# Side-chain replacements in an antibody Fv against a YdhG-like protein

The target is a YdhG-like domain-containing protein from Alphaproteobacteria.

Target sequence: MDDAVKDKFATYPDEARAALLDIRGLIFELGNEHGLVIEETLKWGQLSYLTKTGSTIRIDHSSQHPDQMKIFFNCKTRLVETFKEIYGDLFDYESNRVVMFKTSAQFAKGELRRCLLAALKYHQLKQLPFLGF

Starting Fv, with its heavy chain (HC) and light chain (LC) each numbered sequentially: VH: EVQLQESGPSLVKPSQTLSLTCSVTGDSVSSRAWSWIRKFPGNKLEYMGYIFKSGKTEYHPSLKSRISITRDTSKNQHYLQLSSVTTEDTATYYCANYLGYYWGEGTLVTVSA VL: DIVLTQSPATLSVTPGDSVSLSCRASQSAGYFLHWYQQKSHESPRLLIKYGFELASGIPSRFSGSGSGTDFTLSINSVETEDFGMYFCQQTDLLPFTFGGGTKLEIK

All structures and effects on binding described here are computed predictions, not measurements.

1. The first variant combines HC F52→Y in CDR-H2 with LC Y31→W in CDR-L1. It is expected to be a much weaker binder than the starting design. HC Y52 keeps the phenylalanine's packing on target I86 and F130, and adds contact with target E85 and a hydrogen bond to the backbone of target F133. LC W31 still lies against target E29 and E33 and now reaches R113, while neighboring LC F32 loses its contact with that arginine. The bulky indole may crowd its neighbor, but the contacts do not account for so large a loss. The starting design remains the reference.

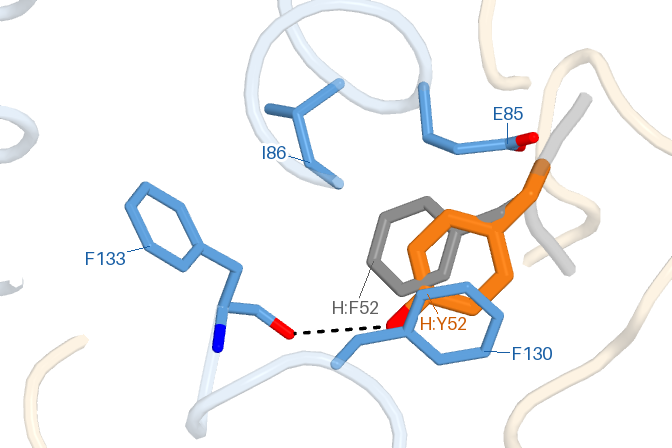
HC F52→Y beside target E85, I86, F130 and F133, with the old side chain in gray, the new one in orange and target residues in blue. Here and below, any dashes link polar atoms that lie close in one sampled model; only those that persist from model to model count as bonds in the text.

2. LC F32→L in CDR-L1 and LC T91→D in CDR-L3 are together predicted to stabilize the complex. LC F32 packed against target R113, R114 and L117, whereas the smaller leucine touches only R114. LC T91 merely grazed target R114, but the aspartate packs against it, forms a salt bridge and adds a hydrogen bond through its own backbone. LC Y31 also leaves target E29 and E33 to pack on R114 and hydrogen-bond to the backbone of target G110 and R114, while HC Y50 loses a hydrogen bond to the backbone of target F133. Charge pairing and the repositioned tyrosine could both contribute. This variant becomes the reference, carrying both replacements forward.

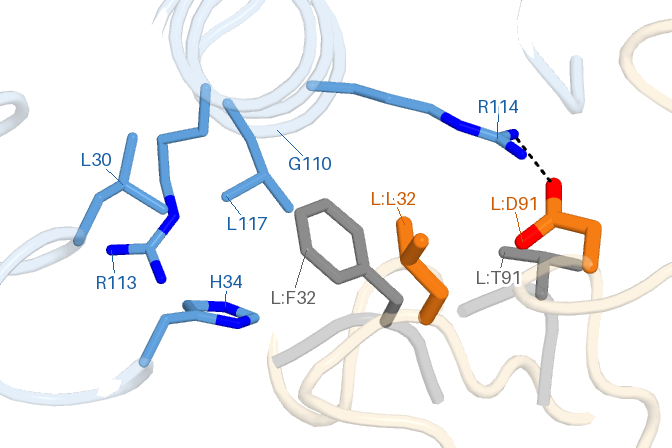
LC F32→L and LC T91→D, with target residues including R113, R114 and L117.

3. Pairing HC S54→T in CDR-H2 with LC Y50→E in CDR-L2 is predicted to destabilize the complex severely. In the reference, HC S54 hydrogen-bonds to target E85 through both side chain and backbone, and LC Y50 rests on target G110 and E111. The variant cannot be placed reliably on the target, so its contacts are unknown. Exchanging a ring for a carboxylate beside target E111 is a plausible cause, although the threonine's extra methyl group may also matter. Neither replacement is kept.

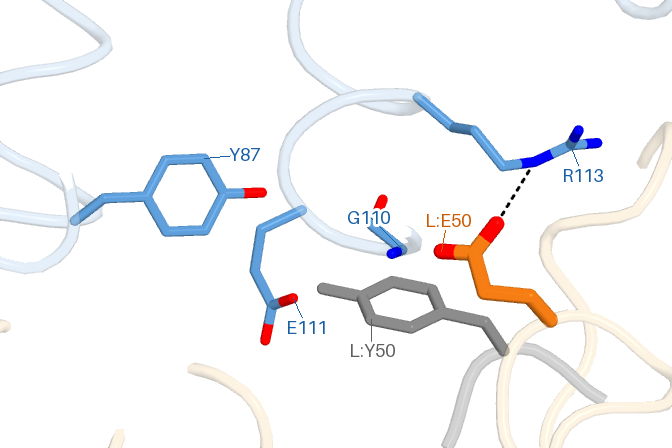
LC Y50→E, with target Y87, G110, E111 and R113.

4. With HC Y101→R in CDR-H3 and LC E53→D in CDR-L2, the Fv is expected to be a weaker binder. HC Y101 hydrogen-bonded to target E111, and the arginine, despite its complementary charge, finds no lasting partner. LC E53 hydrogen-bonded to the backbone of target G110, which the shorter aspartate only brushes. LC Y31 also loses its packing on target R114. A suitable charge appears to be of little use unless the side chain reaches its partner. The reference is unchanged.

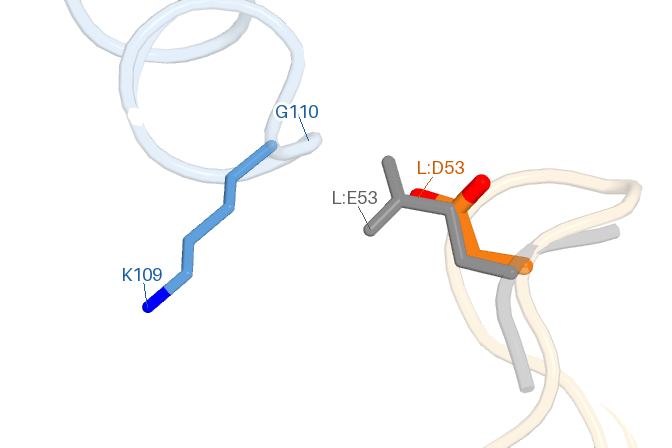
LC E53→D near target K109 and G110.

5. The single replacement HC Y98→G in CDR-H3 is predicted to destabilize the complex greatly. The tyrosine packed against target I86 and F133 and hydrogen-bonded to the F133 backbone. Glycine makes no persistent contact, probably leaving a gap against these nonpolar residues and perhaps loosening the loop. A new salt bridge from HC R32 to target D89 and added packing of LC K49 on target E111 do not compensate. HC Y98 is retained.

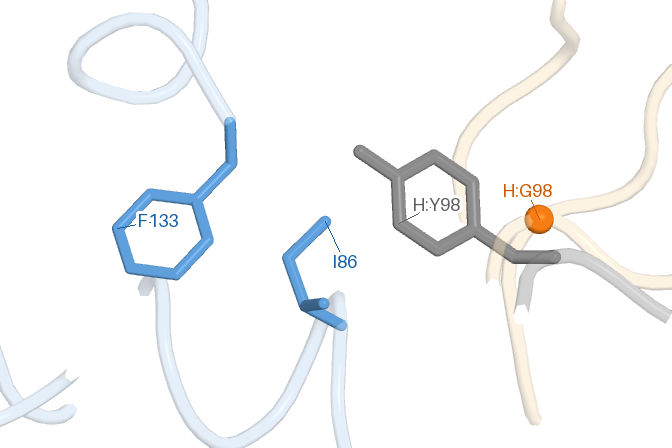
HC Y98→G, with target I86 and F133.

6. A much weaker binder is expected from LC Y50→L alone. The tyrosine's packing on target G110 and E111 is given up, and no dependable bound arrangement emerges. A glycine leaves the helix backbone exposed, offering a surface that a flat ring can probably cover better than a branched leucine. Because leucine is uncharged, the result also suggests that loss of the ring could explain variant 3 without any repulsion. The reference keeps LC Y50.

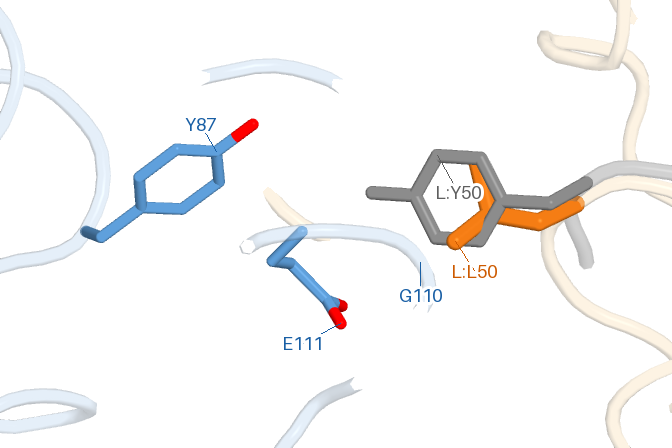
LC Y50→L, with target Y87, G110 and E111.

7. HC L99→R in CDR-H3 is combined with LC Y31→L, and the pair is predicted to destabilize the complex strongly. HC L99 packed on target Y87, but the arginine gives up this nonpolar contact and scarcely reaches target E111. LC Y31 lay against target L30, R113 and R114 and hydrogen-bonded to the target backbone, whereas leucine just grazes R113. Both sites lose packing, so the penalty cannot be assigned to either one. Both replacements are discarded.

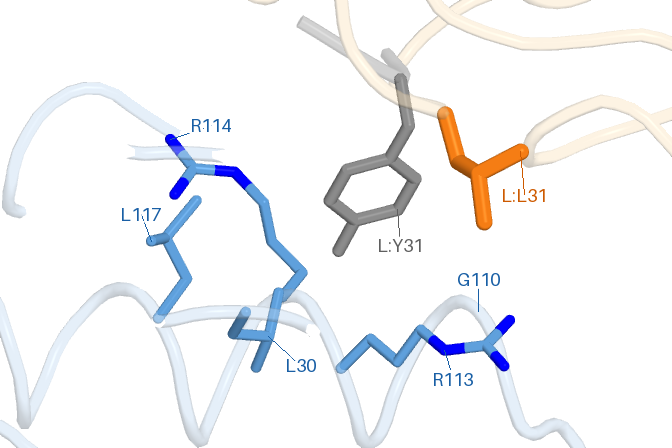
LC Y31→L, with target L30, G110, R113, R114 and L117.

8. The variant carrying only LC Y31→F is expected to be a stronger binder. Removing the hydroxyl eliminates the hydrogen bonds to the backbone of target G110 and R114, but the ring still packs on target L30, R113 and R114 and now meets H34. The site seems to reward the ring itself, which can lie against leucine and the long arginine side chains. A buried hydroxyl must shed its water, and its hydrogen bonds may not have repaid that cost. This variant is the new reference.

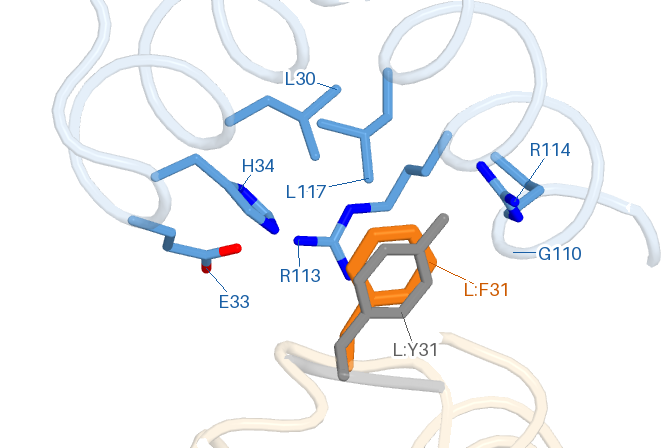
LC Y31→F among target residues including L30, H34, R113 and R114.

9. HC K53→R in CDR-H2 and LC G30→S in CDR-L1 are jointly predicted to stabilize the complex. Like the lysine, HC R53 packs on target E85 and hydrogen-bonds to it through its own backbone. The arginine also contacts target G88 and hydrogen-bonds to the backbone of target K84, a role suited to its broad guanidinium group. LC S30 turns the glycine's faint contact with target H34 into a hydrogen bond. Each adds a polar interaction while preserving the main packing, and either may supply the gain. Both enter the reference.

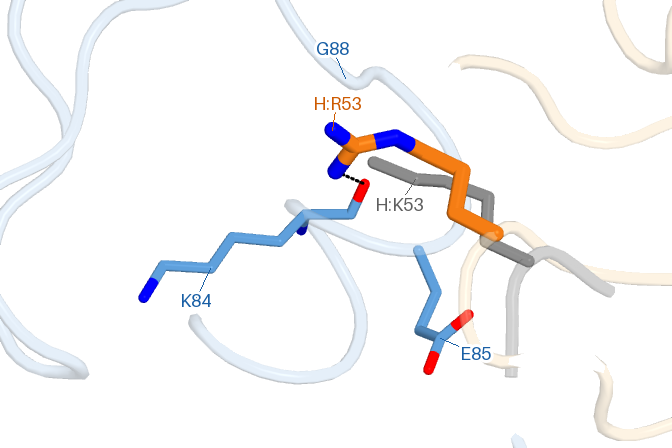
HC K53→R beside target K84, E85 and G88.

10. Combining HC K56→N in CDR-H2 with LC L94→R in CDR-L3 is predicted to leave the stability of the complex essentially unchanged. The asparagine packs on target F130 as the lysine did. LC R94 trades the leucine's packing on target G132 for a hydrogen bond to the backbone of target F133, and HC E58 gains contact with target P129. These positions near the target's C terminus may be tolerant, or the effects may cancel. The reference stays as it is.

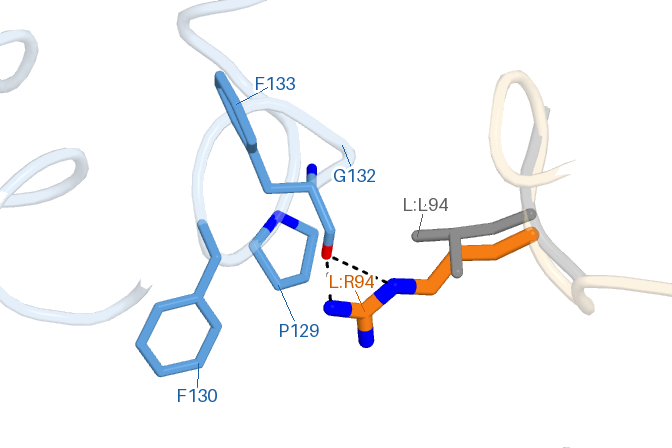
LC L94→R near target P129, F130, G132 and F133.

11. The variant with HC Y98→Q and LC L32→V is expected to be a weaker binder. Glutamine makes only slight contact with target I86 and none with F133, both of which the tyrosine packed against. LC V32 still packs on target R114, as leucine did, and HC Y50 regains its hydrogen bond to the backbone of target F133. In light of variant 5, the missing ring at HC 98 is the likelier cause, though the valine is not tested separately. Neither is carried forward.

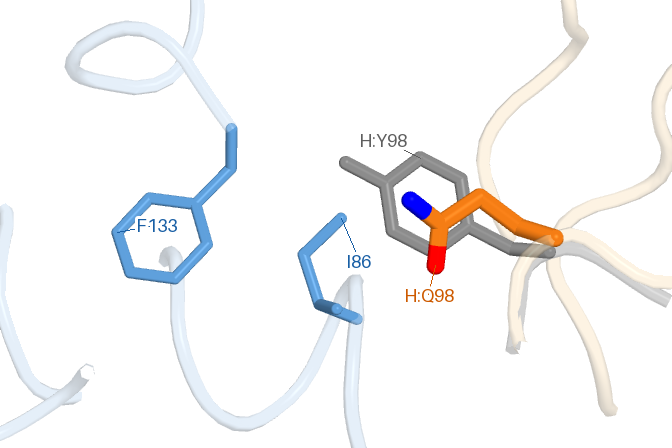
HC Y98→Q, with target I86 and F133.

12. A large destabilization is predicted for HC F52→R together with LC F31→Y. The arginine keeps the phenylalanine's contacts with target E85 and F130 but loses I86. Nearby, HC R53 and HC S54 lose their backbone hydrogen bonds to target E85, and HC K56 leaves target F130, although HC Y50 gains contacts with target I86 and F133. LC Y31 recovers its hydrogen bonds to the target backbone but lacks the phenylalanine's packing on target R114. Restoring this tyrosine undoes the favorable step of variant 8, and disruption of CDR-H2 probably adds to the cost. The reference keeps both phenylalanines.

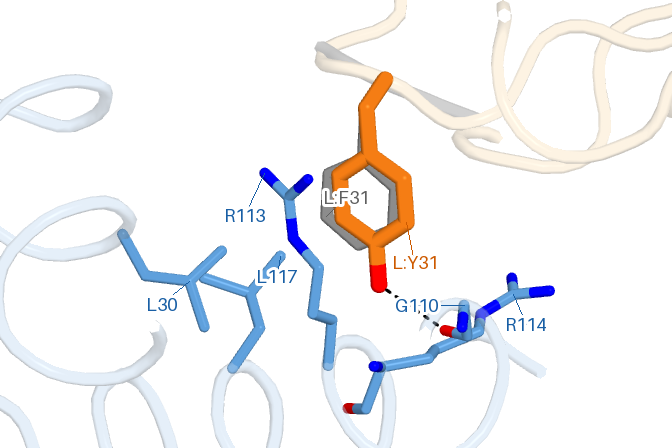
LC F31→Y, with target L30, G110, R113, R114 and L117.

13. With HC F52→Y and HC S54→G, the Fv is expected to bind about as well as the reference. The tyrosine preserves packing on target I86 and F130, gives up contact with E85 and hydrogen-bonds to the backbone of target F133. Glycine loses the serine's side-chain hydrogen bond to target E85 but keeps the one made by its backbone. Tyrosine thus seems acceptable at HC 52, which casts suspicion on LC W31 in variant 1, although the surrounding residues differ. The reference is retained.

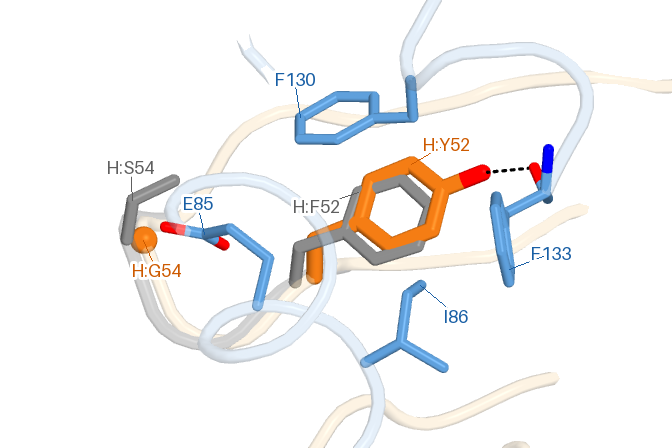
HC F52→Y and HC S54→G, with target E85, I86, F130 and F133.

14. HC A33→E in CDR-H1 and HC Y101→L are predicted to destabilize the complex. The alanine lightly touched target E85, and the glutamate brings a like charge there while making only marginal contact with E85 and I86. Leucine loses what had become a faint contact between HC Y101 and target E111. HC R53 also shifts away from target K84 and G88 to hydrogen-bond with the backbone of target E85 and I86. Repulsion may contribute, but this variant and variant 4 both remove HC Y101, which could matter more than its contacts suggest. The pair is not adopted.

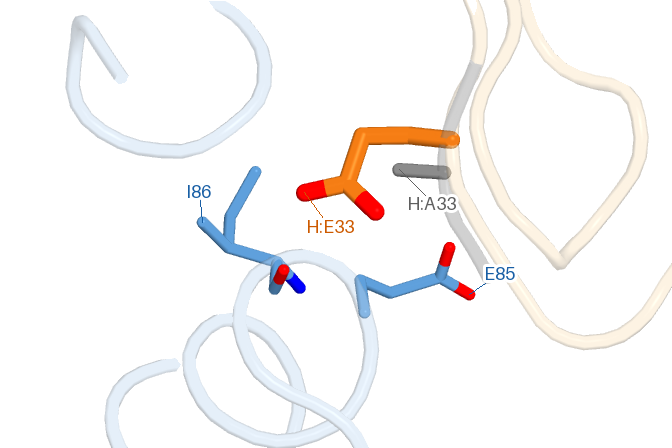
HC A33→E near target E85 and I86.

15. The combination of HC K56→R and LC Y50→S is expected to be a far weaker binder. Arginine maintains the lysine's packing on target F130, and HC R53 gains contact with target K84. Serine, however, hardly reaches target G110 and loses the tyrosine's packing on E111. Together with variants 3 and 6, this points to the ring at LC 50, since a hydroxyl on a short side chain cannot cover the same surface. The reference stands.

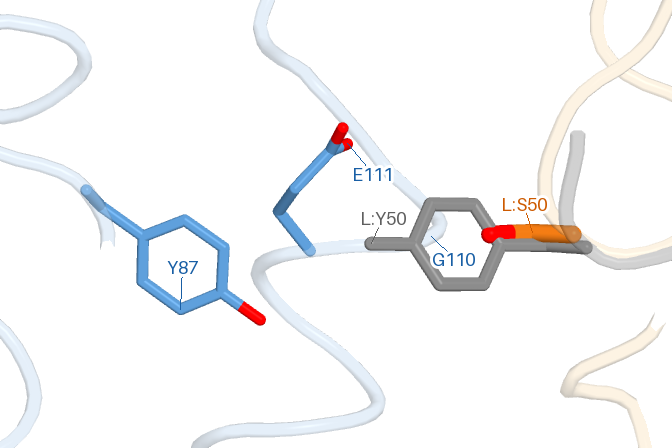
LC Y50→S, with target Y87, G110 and E111.

16. On its own, LC F31→V is predicted to destabilize the complex sharply. Phenylalanine spanned target L30, R113 and R114, while valine makes only glancing contact with R113. Added packing of HC R53 on target K84 does not offset the loss. As the leucine of variant 7 also suggested, nonpolar character seems insufficient here without the reach and flat face of a ring. LC F31 is kept.

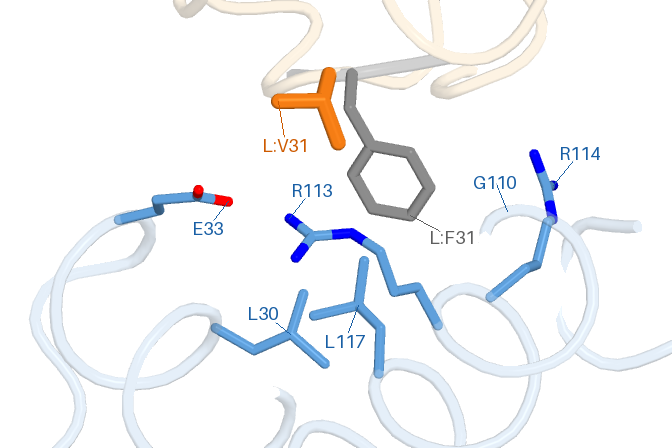
LC F31→V, with target residues including L30, R113 and R114.

The best design overall is variant 9, which is expected to be a much stronger binder than the starting Fv and has a confidently modelled interface. It carries HC K53→R and LC G30→S, Y31→F, F32→L and T91→D.

Final sequence: VH: EVQLQESGPSLVKPSQTLSLTCSVTGDSVSSRAWSWIRKFPGNKLEYMGYIFRSGKTEYHPSLKSRISITRDTSKNQHYLQLSSVTTEDTATYYCANYLGYYWGEGTLVTVSA VL: DIVLTQSPATLSVTPGDSVSLSCRASQSASFLLHWYQQKSHESPRLLIKYGFELASGIPSRFSGSGSGTDFTLSINSVETEDFGMYFCQQDDLLPFTFGGGTKLEIK

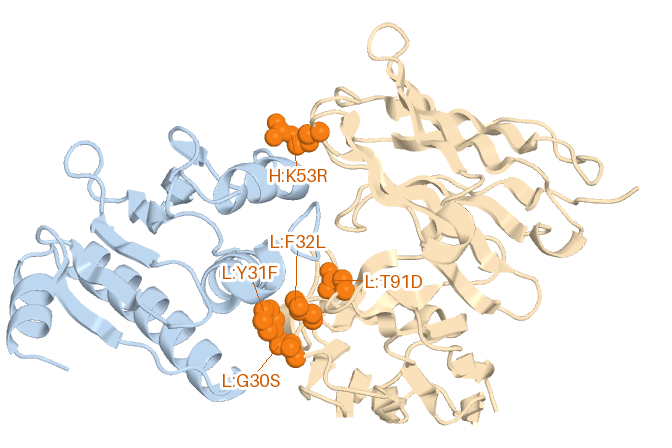
The final complex, with the target in pale blue, the Fv in pale orange and side chains that differ from the start as orange spheres.

The predictions favor a binder that lays aromatic rings on three patches of this target. HC F52 and HC Y98 cover the patch formed by target I86, F130 and F133, supported by LC F96 on target F133 and HC L99 on nearby target Y87. LC Y50 covers target G110 and E111. LC F31 lies across target L30, R113 and R114, where phenylalanine is preferred to tyrosine. Single replacements give the firmest evidence for HC 98, LC 50 and LC 31.

Around these rings, the predictions favor polar side chains that reach specific partners: HC R53 and HC S54 at target K84 and E85, LC S30 at target H34, LC K49 at target E111 and LC E53 at the backbone of target G110. LC D91 and LC L32 are favored as a pair beside target R114, although the aspartate's backbone hydrogen bond persists in the final model more clearly than its salt bridge. HC 56 and LC 94 appear more permissive. The changes to avoid are those that exchange the key rings for small, aliphatic or charged side chains. Removing HC Y101, shortening LC E53 and placing an acid beside target E85 are also suspect, though each was examined only alongside another replacement.